Substitutions in a nanobody against a YdhG-like protein

The target was a bacterial YdhG-like domain-containing protein: MKYDITTVEDYLAALPASRRESMNRLRSIFLANLPEGLVETFRYGMISYEIPHEIYPAGYNVNPKIGVPFLSLASQKNFIGVYYVGLMVKPDVLKWFEDSYAKVVPTKIDRGKSCIRLKKQADIPYDLIKELCGKLSIEDYLVIYEKWKITKKNNK

The starting nanobody, numbered sequentially along its chain, was: QVQLQESGGGLVQAGGSLRLSCAASGIIFSNDFLAWYRQTPGKQRERIAIITSGGLAFYVDSVKGRFTISRDDAKNTMYLQMNSLIPEDTAVYYCNLIRTRNGKATQFWGRGTQVTVSS

Backbone model:
């Protein structure tokens, strides 16, 4: 990027035309379907949905000045990335998503540990991603997150 | 108009207990997060407890084990049970409602209720 982008709106407006429709549609799905309590911000070059300090004052363990990341959305060079903690912390959600993806997308899922890589925009399973938004509550994640923090502290 | 009204404050001896209530009007508790703050003169307002829409509670260390936040959505009321009170708990206590919409959080505040803990 040639200039500083600090808002989601400016980020979306600066995207190539080929990415703009898909990114706006995914953003609309997340705003409407992610659990209540999340705030949208632009952080580290991504649209970020975070548990804010108003809800969780300790903040993110890695950088307490920011909220706890829950889902991020980014237009990367070769794919649209959806980075979702539920894929990492909920094996049943991961398995369900992979099985469901195989039923509606003709190509193999491309994913990392917490990441779905959406390479072909025509293949984006919007309805499945909408359903994914309901698979982890803020409450469930905070319980897991607190346990993880305790385990990490005890292993230091 | 949204109004939050605290009650149950007052004077209590150290070691004693109080139960604060926060009743809402102009808004109905739903998928909201509810919190208690307190403030002593000359200091910044401190969040001491929060309860999620699903009933999960978090506390700061200074009140953990002594205070219990709860909610009764049918009565549109939140509570703070305060046990084993110490003089350092003396403060104005505020209730707080946090509602998100379109990725933005909006806060509503009560007017506060005084709690005074004498030695």
């Amino acid at each position: 990027m040639k200039y500083d982008i600090t808002t989601v709106e400016d980020y979306l407006a600066a995207l190539p035309a080929s990415r703009r429709e898909s990114m706006n549609r995914l953003r609309s799905i997340f705003l409407a379907n992610l659990p209540e309590g999340l705030v949208e911000t632009f952080r580290y070059g991504m649209i970020s949905y975070e548990i804010p300090h108003e809800i969780y004052p300790a903040g993110y363990n890695v950088n307490p000045k920011i909220g706890v990341p829950f889902l991020s959305l980014a237009s990367q060079k070769n794919f649209i990335g959806v980075y979702y903690v539920g894929l990492m912390v909920k094996p049943d959600v991961l398995k369900w998503f992979e099985d469901s993806y195989a039923k509606v997308v003709p190509t193999k899922i491309d994913r990392g540990k917490s990441c779905i890589r959406l390479k072909k925009q025509a293949d984006i399973p919007y309805d499945l991603i909408k359903e994914l938004c309901g698979k982890l509550s803020i409450e469930d994640y905070l319980v897991i997150y607190e346990k993880w923090k305790i385990t990490k502290k005890n292993n230091k | 108009q949204v109004q939050l009204q605290e009650s149950g404050g007052g004077l209590v001896q150290a070691g004693g207990s109080l139960r604060l209530s926060c009743a809402a009007s102009g808004i109905i508790f739903s998928n909201d997060f509810l919190a208690w703050y307190r403030q002593t003169p000359g200091k910044q307002r401190e969040r001491i407890a929060i309860i999620t829409s699903g009933g999960l509670a978090f506390y700061v260390d200074s009140v953990k084990g002594r205070f219990t936040i709860s909610r009764d959505d049918a009565k549109n009321t939140m509570y703070l049970q305060m046990n084993s009170l110490i003089p350092e708990d003396t403060a104005v206590y505020y209730c707080n409602l946090i509602r998100t919409r379109n990725g933005k959080a909006t806060q509503f505040w009560g007017r506060g209720t005084q709690v005074t803990v004498s030695s």

All structures and changes in binding described here came from computation, not experiment.

The first candidate made Gly54Leu + Thr100Gln, in the nanobody's CDR2 and CDR3 loops. The starting design, which served as the reference, could not be placed reliably on the target, so neither old residue had known contacts. The pair was predicted to be deleterious. Its placement was also uncertain, leaving no structural explanation.

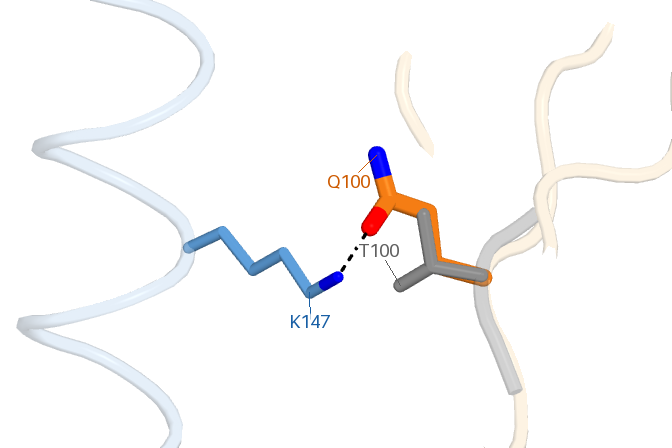
Thr100Gln near target Lys147, with the old binder overlaid on the new pose, the old side chain gray, the new one orange and the target blue. Here and below, any dashes link polar atoms that lie close in one sampled model; some don't hold up in repeat predictions, and the text doesn't count them.

Phe33Met + Gly103Thr exchanged a CDR1 ring for a flexible chain and added a branched side chain in CDR3, again at positions without established contacts. Predicted affinity was lower. No dependable binding mode emerged, and the two effects could not be separated.

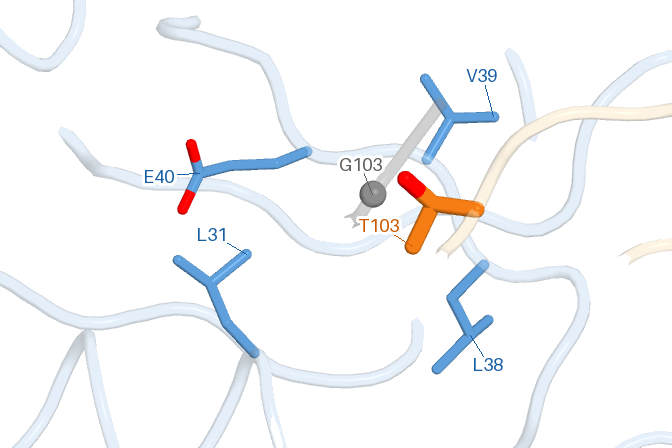
Gly103Thr with target Leu31, Leu38, Val39 and Glu40.

Gly54Ala + Thr100Val put small nonpolar side chains at the first pair of positions, whose partners were still unknown. This candidate underperformed in silico, with a model too uncertain to show why.

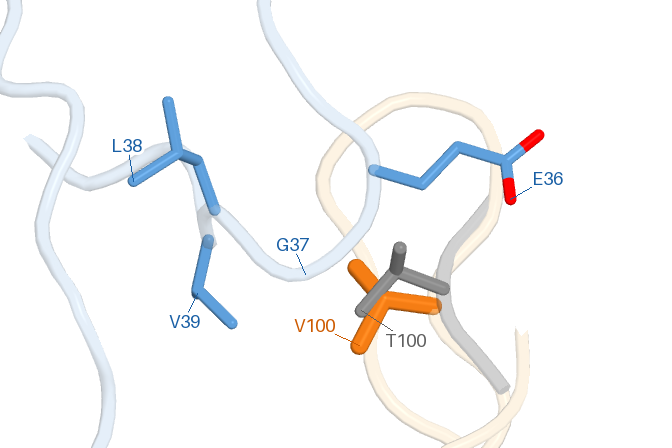
Thr100Val with target Glu36, Gly37, Leu38 and Val39.

Leu56Glu + Gly103Asp introduced negative charges into CDR2 and CDR3, replacing residues with no assignable contacts. The result was a predicted loss, and the nanobody's position remained unresolved.

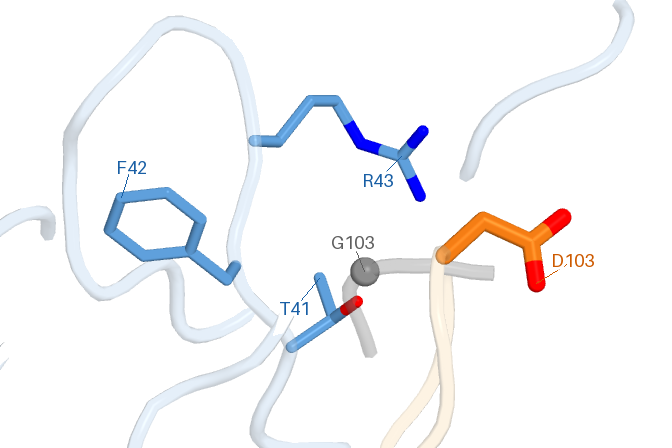
Gly103Asp near target Thr41, Phe42 and Arg43, with the old binder overlaid on the new pose.

Thr100Ser kept the hydroxyl but removed the methyl group of a threonine whose surroundings were still undefined. It was predicted to be deleterious. Without a trustworthy pose, the cause stayed unclear.

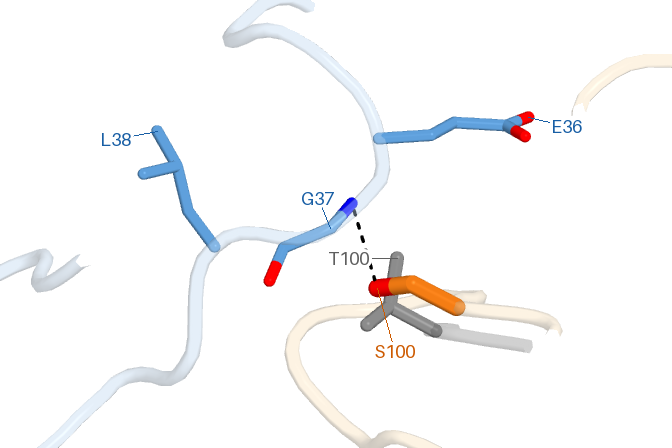
Thr100Ser with target Glu36, Gly37 and Leu38.

Asn31Gly removed a CDR1 side chain that likewise had no known partner. This substitution was predicted to be beneficial and became the reference. The nanobody now had a credible pose, in which its Gly31 only grazed target Glu36. So slight a contact hardly explained the gain; glycine may have let the loop adopt a better-fitting shape.

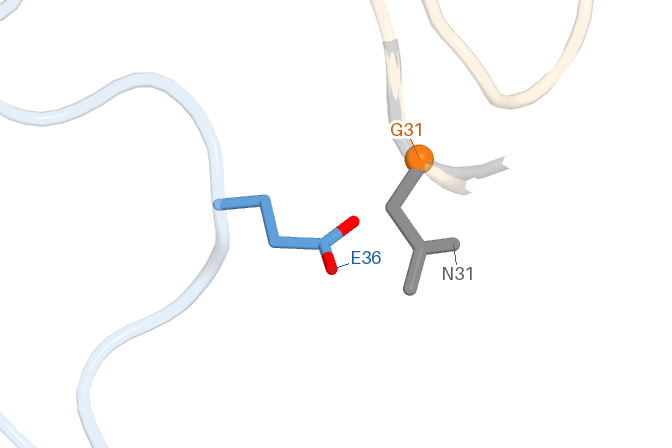
Asn31Gly with target Glu36.

Next came Gly54Asp + Thr100Arg. In the reference, the Gly54 backbone hydrogen-bonded to target Glu139, while Thr100 lay against target Gly37 and hydrogen-bonded to its backbone. Predicted affinity was far lower, and the pose became unreliable. Aspartate might have been repelled by Glu139, or arginine might have been too long for its site, but neither was tested alone.

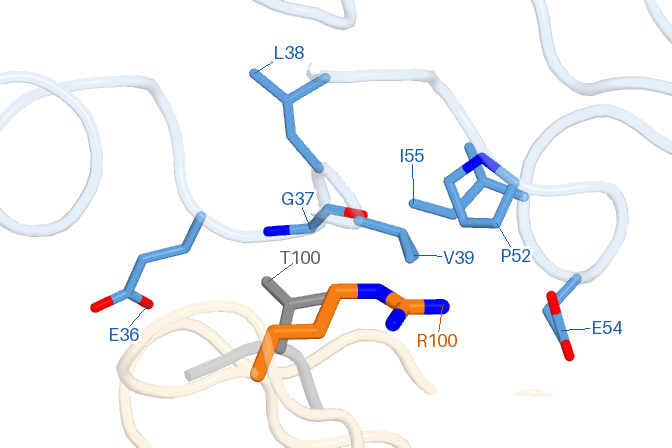
Thr100Arg with target Glu36, Gly37, Val39, Pro52, Glu54 and Ile55.

Phe33Leu replaced the ring that rested on target Gly37, Ile55 and Ile138. The substitution was predicted to destabilize the complex strongly, and no clear binding mode remained. Leucine is also hydrophobic, so the site probably needed the breadth and flatness of a ring, which can lie close against a glycine.

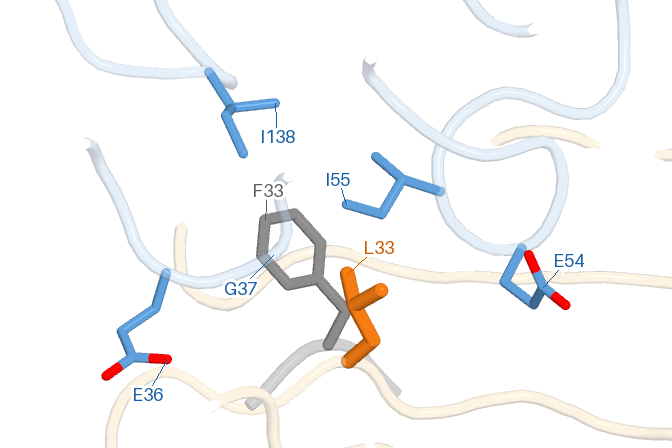
Phe33Leu with target Glu36, Gly37, Glu54, Ile55 and Ile138.

Gly103Val altered a residue whose backbone hydrogen-bonded to that of Glu40, in a target strand. A large predicted loss followed, along with an uncertain placement. Glycine may have permitted a close approach or a backbone shape unavailable to larger residues, which would also fit the earlier candidates carrying threonine or aspartate here.

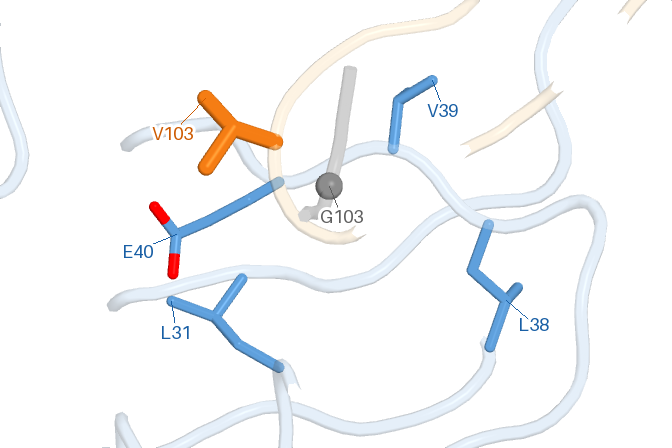
Gly103Val with target Leu31, Leu38, Val39 and Glu40, the variant overlaid on the earlier design's pose.

Phe33Pro returned to the ring covering target Gly37, Ile55 and Ile138. This candidate underperformed badly in silico and could not be positioned with confidence. Like leucine, proline probably failed to cover the patch, and it may also have distorted the backbone.

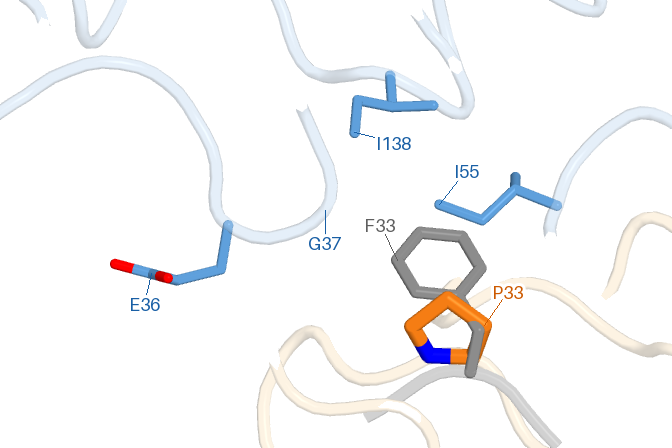
Phe33Pro with target Glu36, Gly37, Ile55 and Ile138.

Ala105Leu enlarged a CDR3 residue that had only brushed target Val39. It brought a large predicted gain and was carried forward. Leu105 packed against target Val39, Pro52 and Glu54, and the nanobody's Arg101 formed a salt bridge with target Glu36. The longer side chain likely buried nonpolar surface that alanine could not reach.

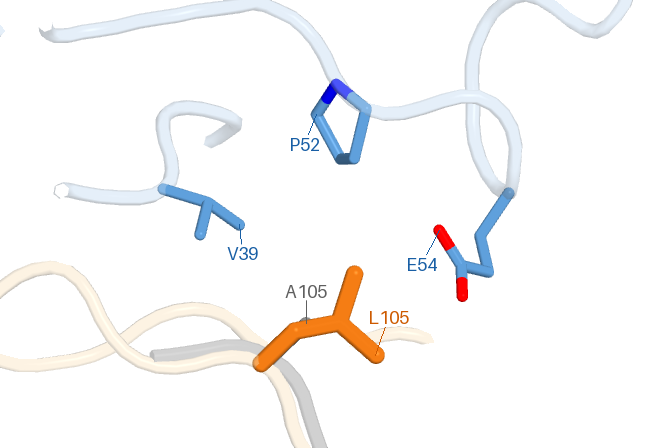
Ala105Leu with target Val39, Pro52 and Glu54.

Phe58Met + Thr100Ile changed a CDR2 ring lying on target Leu142 and the threonine hydrogen-bonded to the backbone of target Gly37. The pair outperformed the reference in silico and replaced it. Met58 made only marginal contact with target Ile55, while Ile100 traded the hydrogen bond for packing on target Gly37, Leu38 and Val39. The Arg101 salt bridge disappeared, as did a contact between the nanobody's Leu56 and target Val143. This comparison alone could not assign the gain to either substitution.

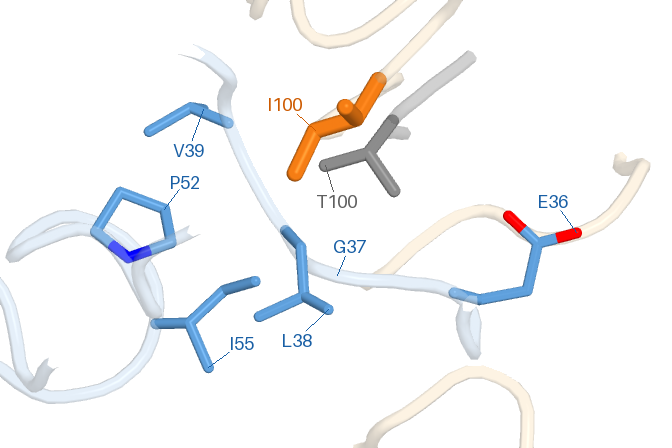
Thr100Ile with target Glu36, Gly37, Leu38, Val39, Pro52 and Ile55.

Leu105Ile moved the branch point of the side chain that packed on target Val39, Pro52 and Glu54. It was predicted to be deleterious. Ile105 retained only the Glu54 contact, and the return of the Arg101 salt bridge did not compensate. Branching nearer the backbone apparently left it, like alanine, unable to fill the site.

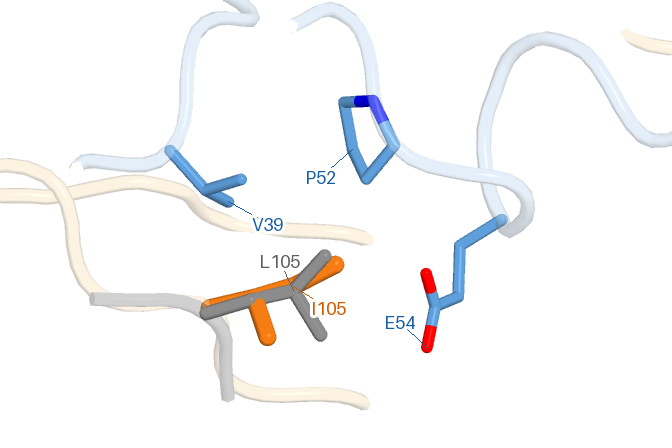
Leu105Ile with target Val39, Pro52 and Glu54.

Ser53Tyr enlarged a CDR2 residue in light contact with target Glu36 and Glu139. Predicted affinity was much lower. The nanobody shifted, leaving Tyr53 just skimming target Pro57. Its Phe33 lost target Glu36 and Ile138, and its Ile100 lost target Leu38. There was probably no room for a large ring in the original pose.

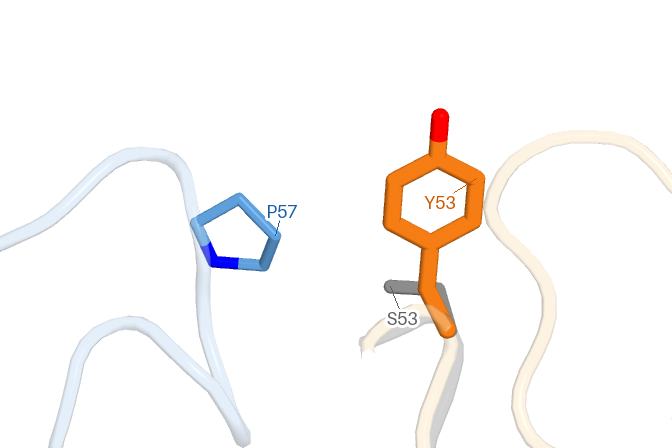
Ser53Tyr near target Pro57, with the old binder overlaid on the new pose.

Ile100Thr restored threonine in place of the side chain lying along target Gly37, Leu38 and Val39, while keeping Met58. The reversion was predicted to be neutral, and the reference kept Ile100. Thr100 recovered its hydrogen bond to the Gly37 backbone, and Leu56 again met target Val143. The polar and nonpolar options seemed roughly equivalent. This pointed to Phe58Met as the likelier source of the earlier paired gain, although its sparse contacts did not show why.

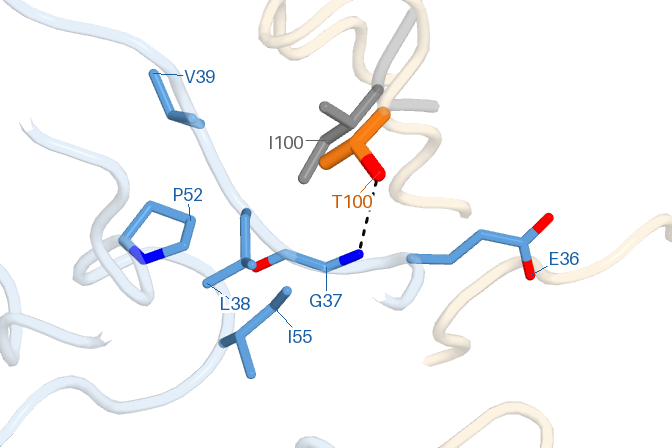
Ile100Thr with target Glu36, Gly37, Leu38, Val39, Pro52 and Ile55.

Phe33Tyr added a hydroxyl to the ring that by now touched target Glu36, Gly37, Ile55 and Ile138. Predicted affinity was essentially unchanged, and Phe33 was retained. Tyr33 hydrogen-bonded to the Glu36 backbone but lost Ile138, plausibly an even trade. Its tolerance supported the idea that the aromatic ring was what mattered.

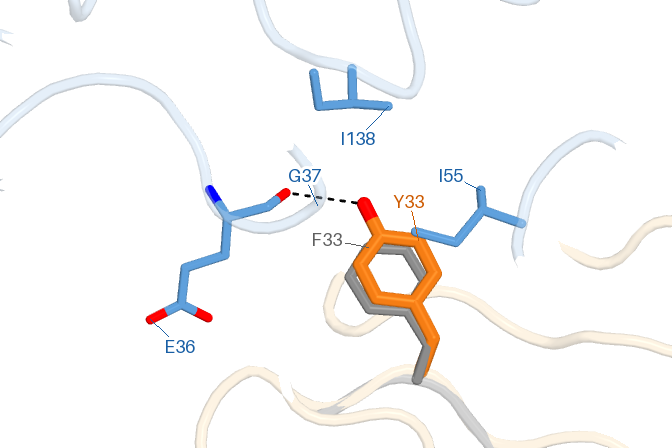
Phe33Tyr with target Glu36, Gly37, Ile55 and Ile138.

The best design carried Asn31Gly + Phe58Met + Thr100Ile + Ala105Leu, had a confidently modelled interface and far outperformed the start in silico: QVQLQESGGGLVQAGGSLRLSCAASGIIFSGDFLAWYRQTPGKQRERIAIITSGGLAMYVDSVKGRFTISRDDAKNTMYLQMNSLIPEDTAVYYCNLIRIRNGKLTQFWGRGTQVTVSS

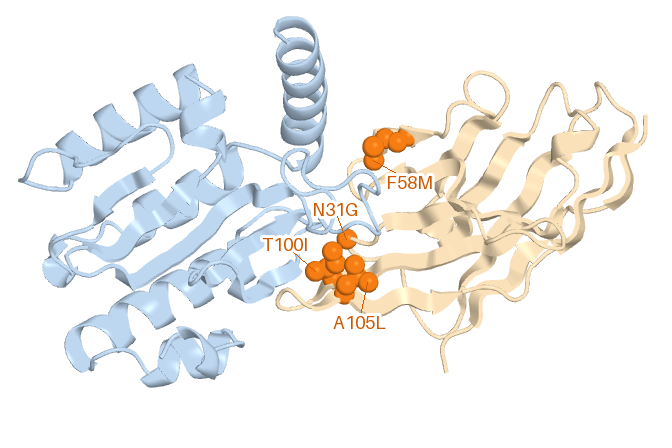
The whole final complex, with the target pale blue, the nanobody pale orange and side chains that differ from the start as orange spheres.

Overall, the predictions favored close-fitting hydrophobic side chains supported by backbone hydrogen bonds. The preferred nanobody had an aromatic ring at position 33 over target Gly37 and Ile55, and leucine at 105 against target Val39, Pro52 and Glu54. Position 100 accepted isoleucine or threonine beside target Gly37, and glycine at 103 paired with the target's Glu40 backbone. Glycine was also favored at 31, and probably methionine at 58, for less evident reasons.

The nanobody's Thr52, Gly54 and Leu56 surrounded target Glu139, its Ile50 and Ile98 packed on target Ile55 and Glu54 respectively, and its framework Arg47 reached the target's Glu54 backbone and Pro57. None of these was varied alone, although every candidate replacing Gly54 gave a predicted loss. The predictions argued against nonaromatic residues at 33, bulk at 53, replacing Gly103, serine at 100, and alanine or isoleucine at 105. The Arg101 salt bridge appeared dispensable, so they favored a good fit over that charge pairing.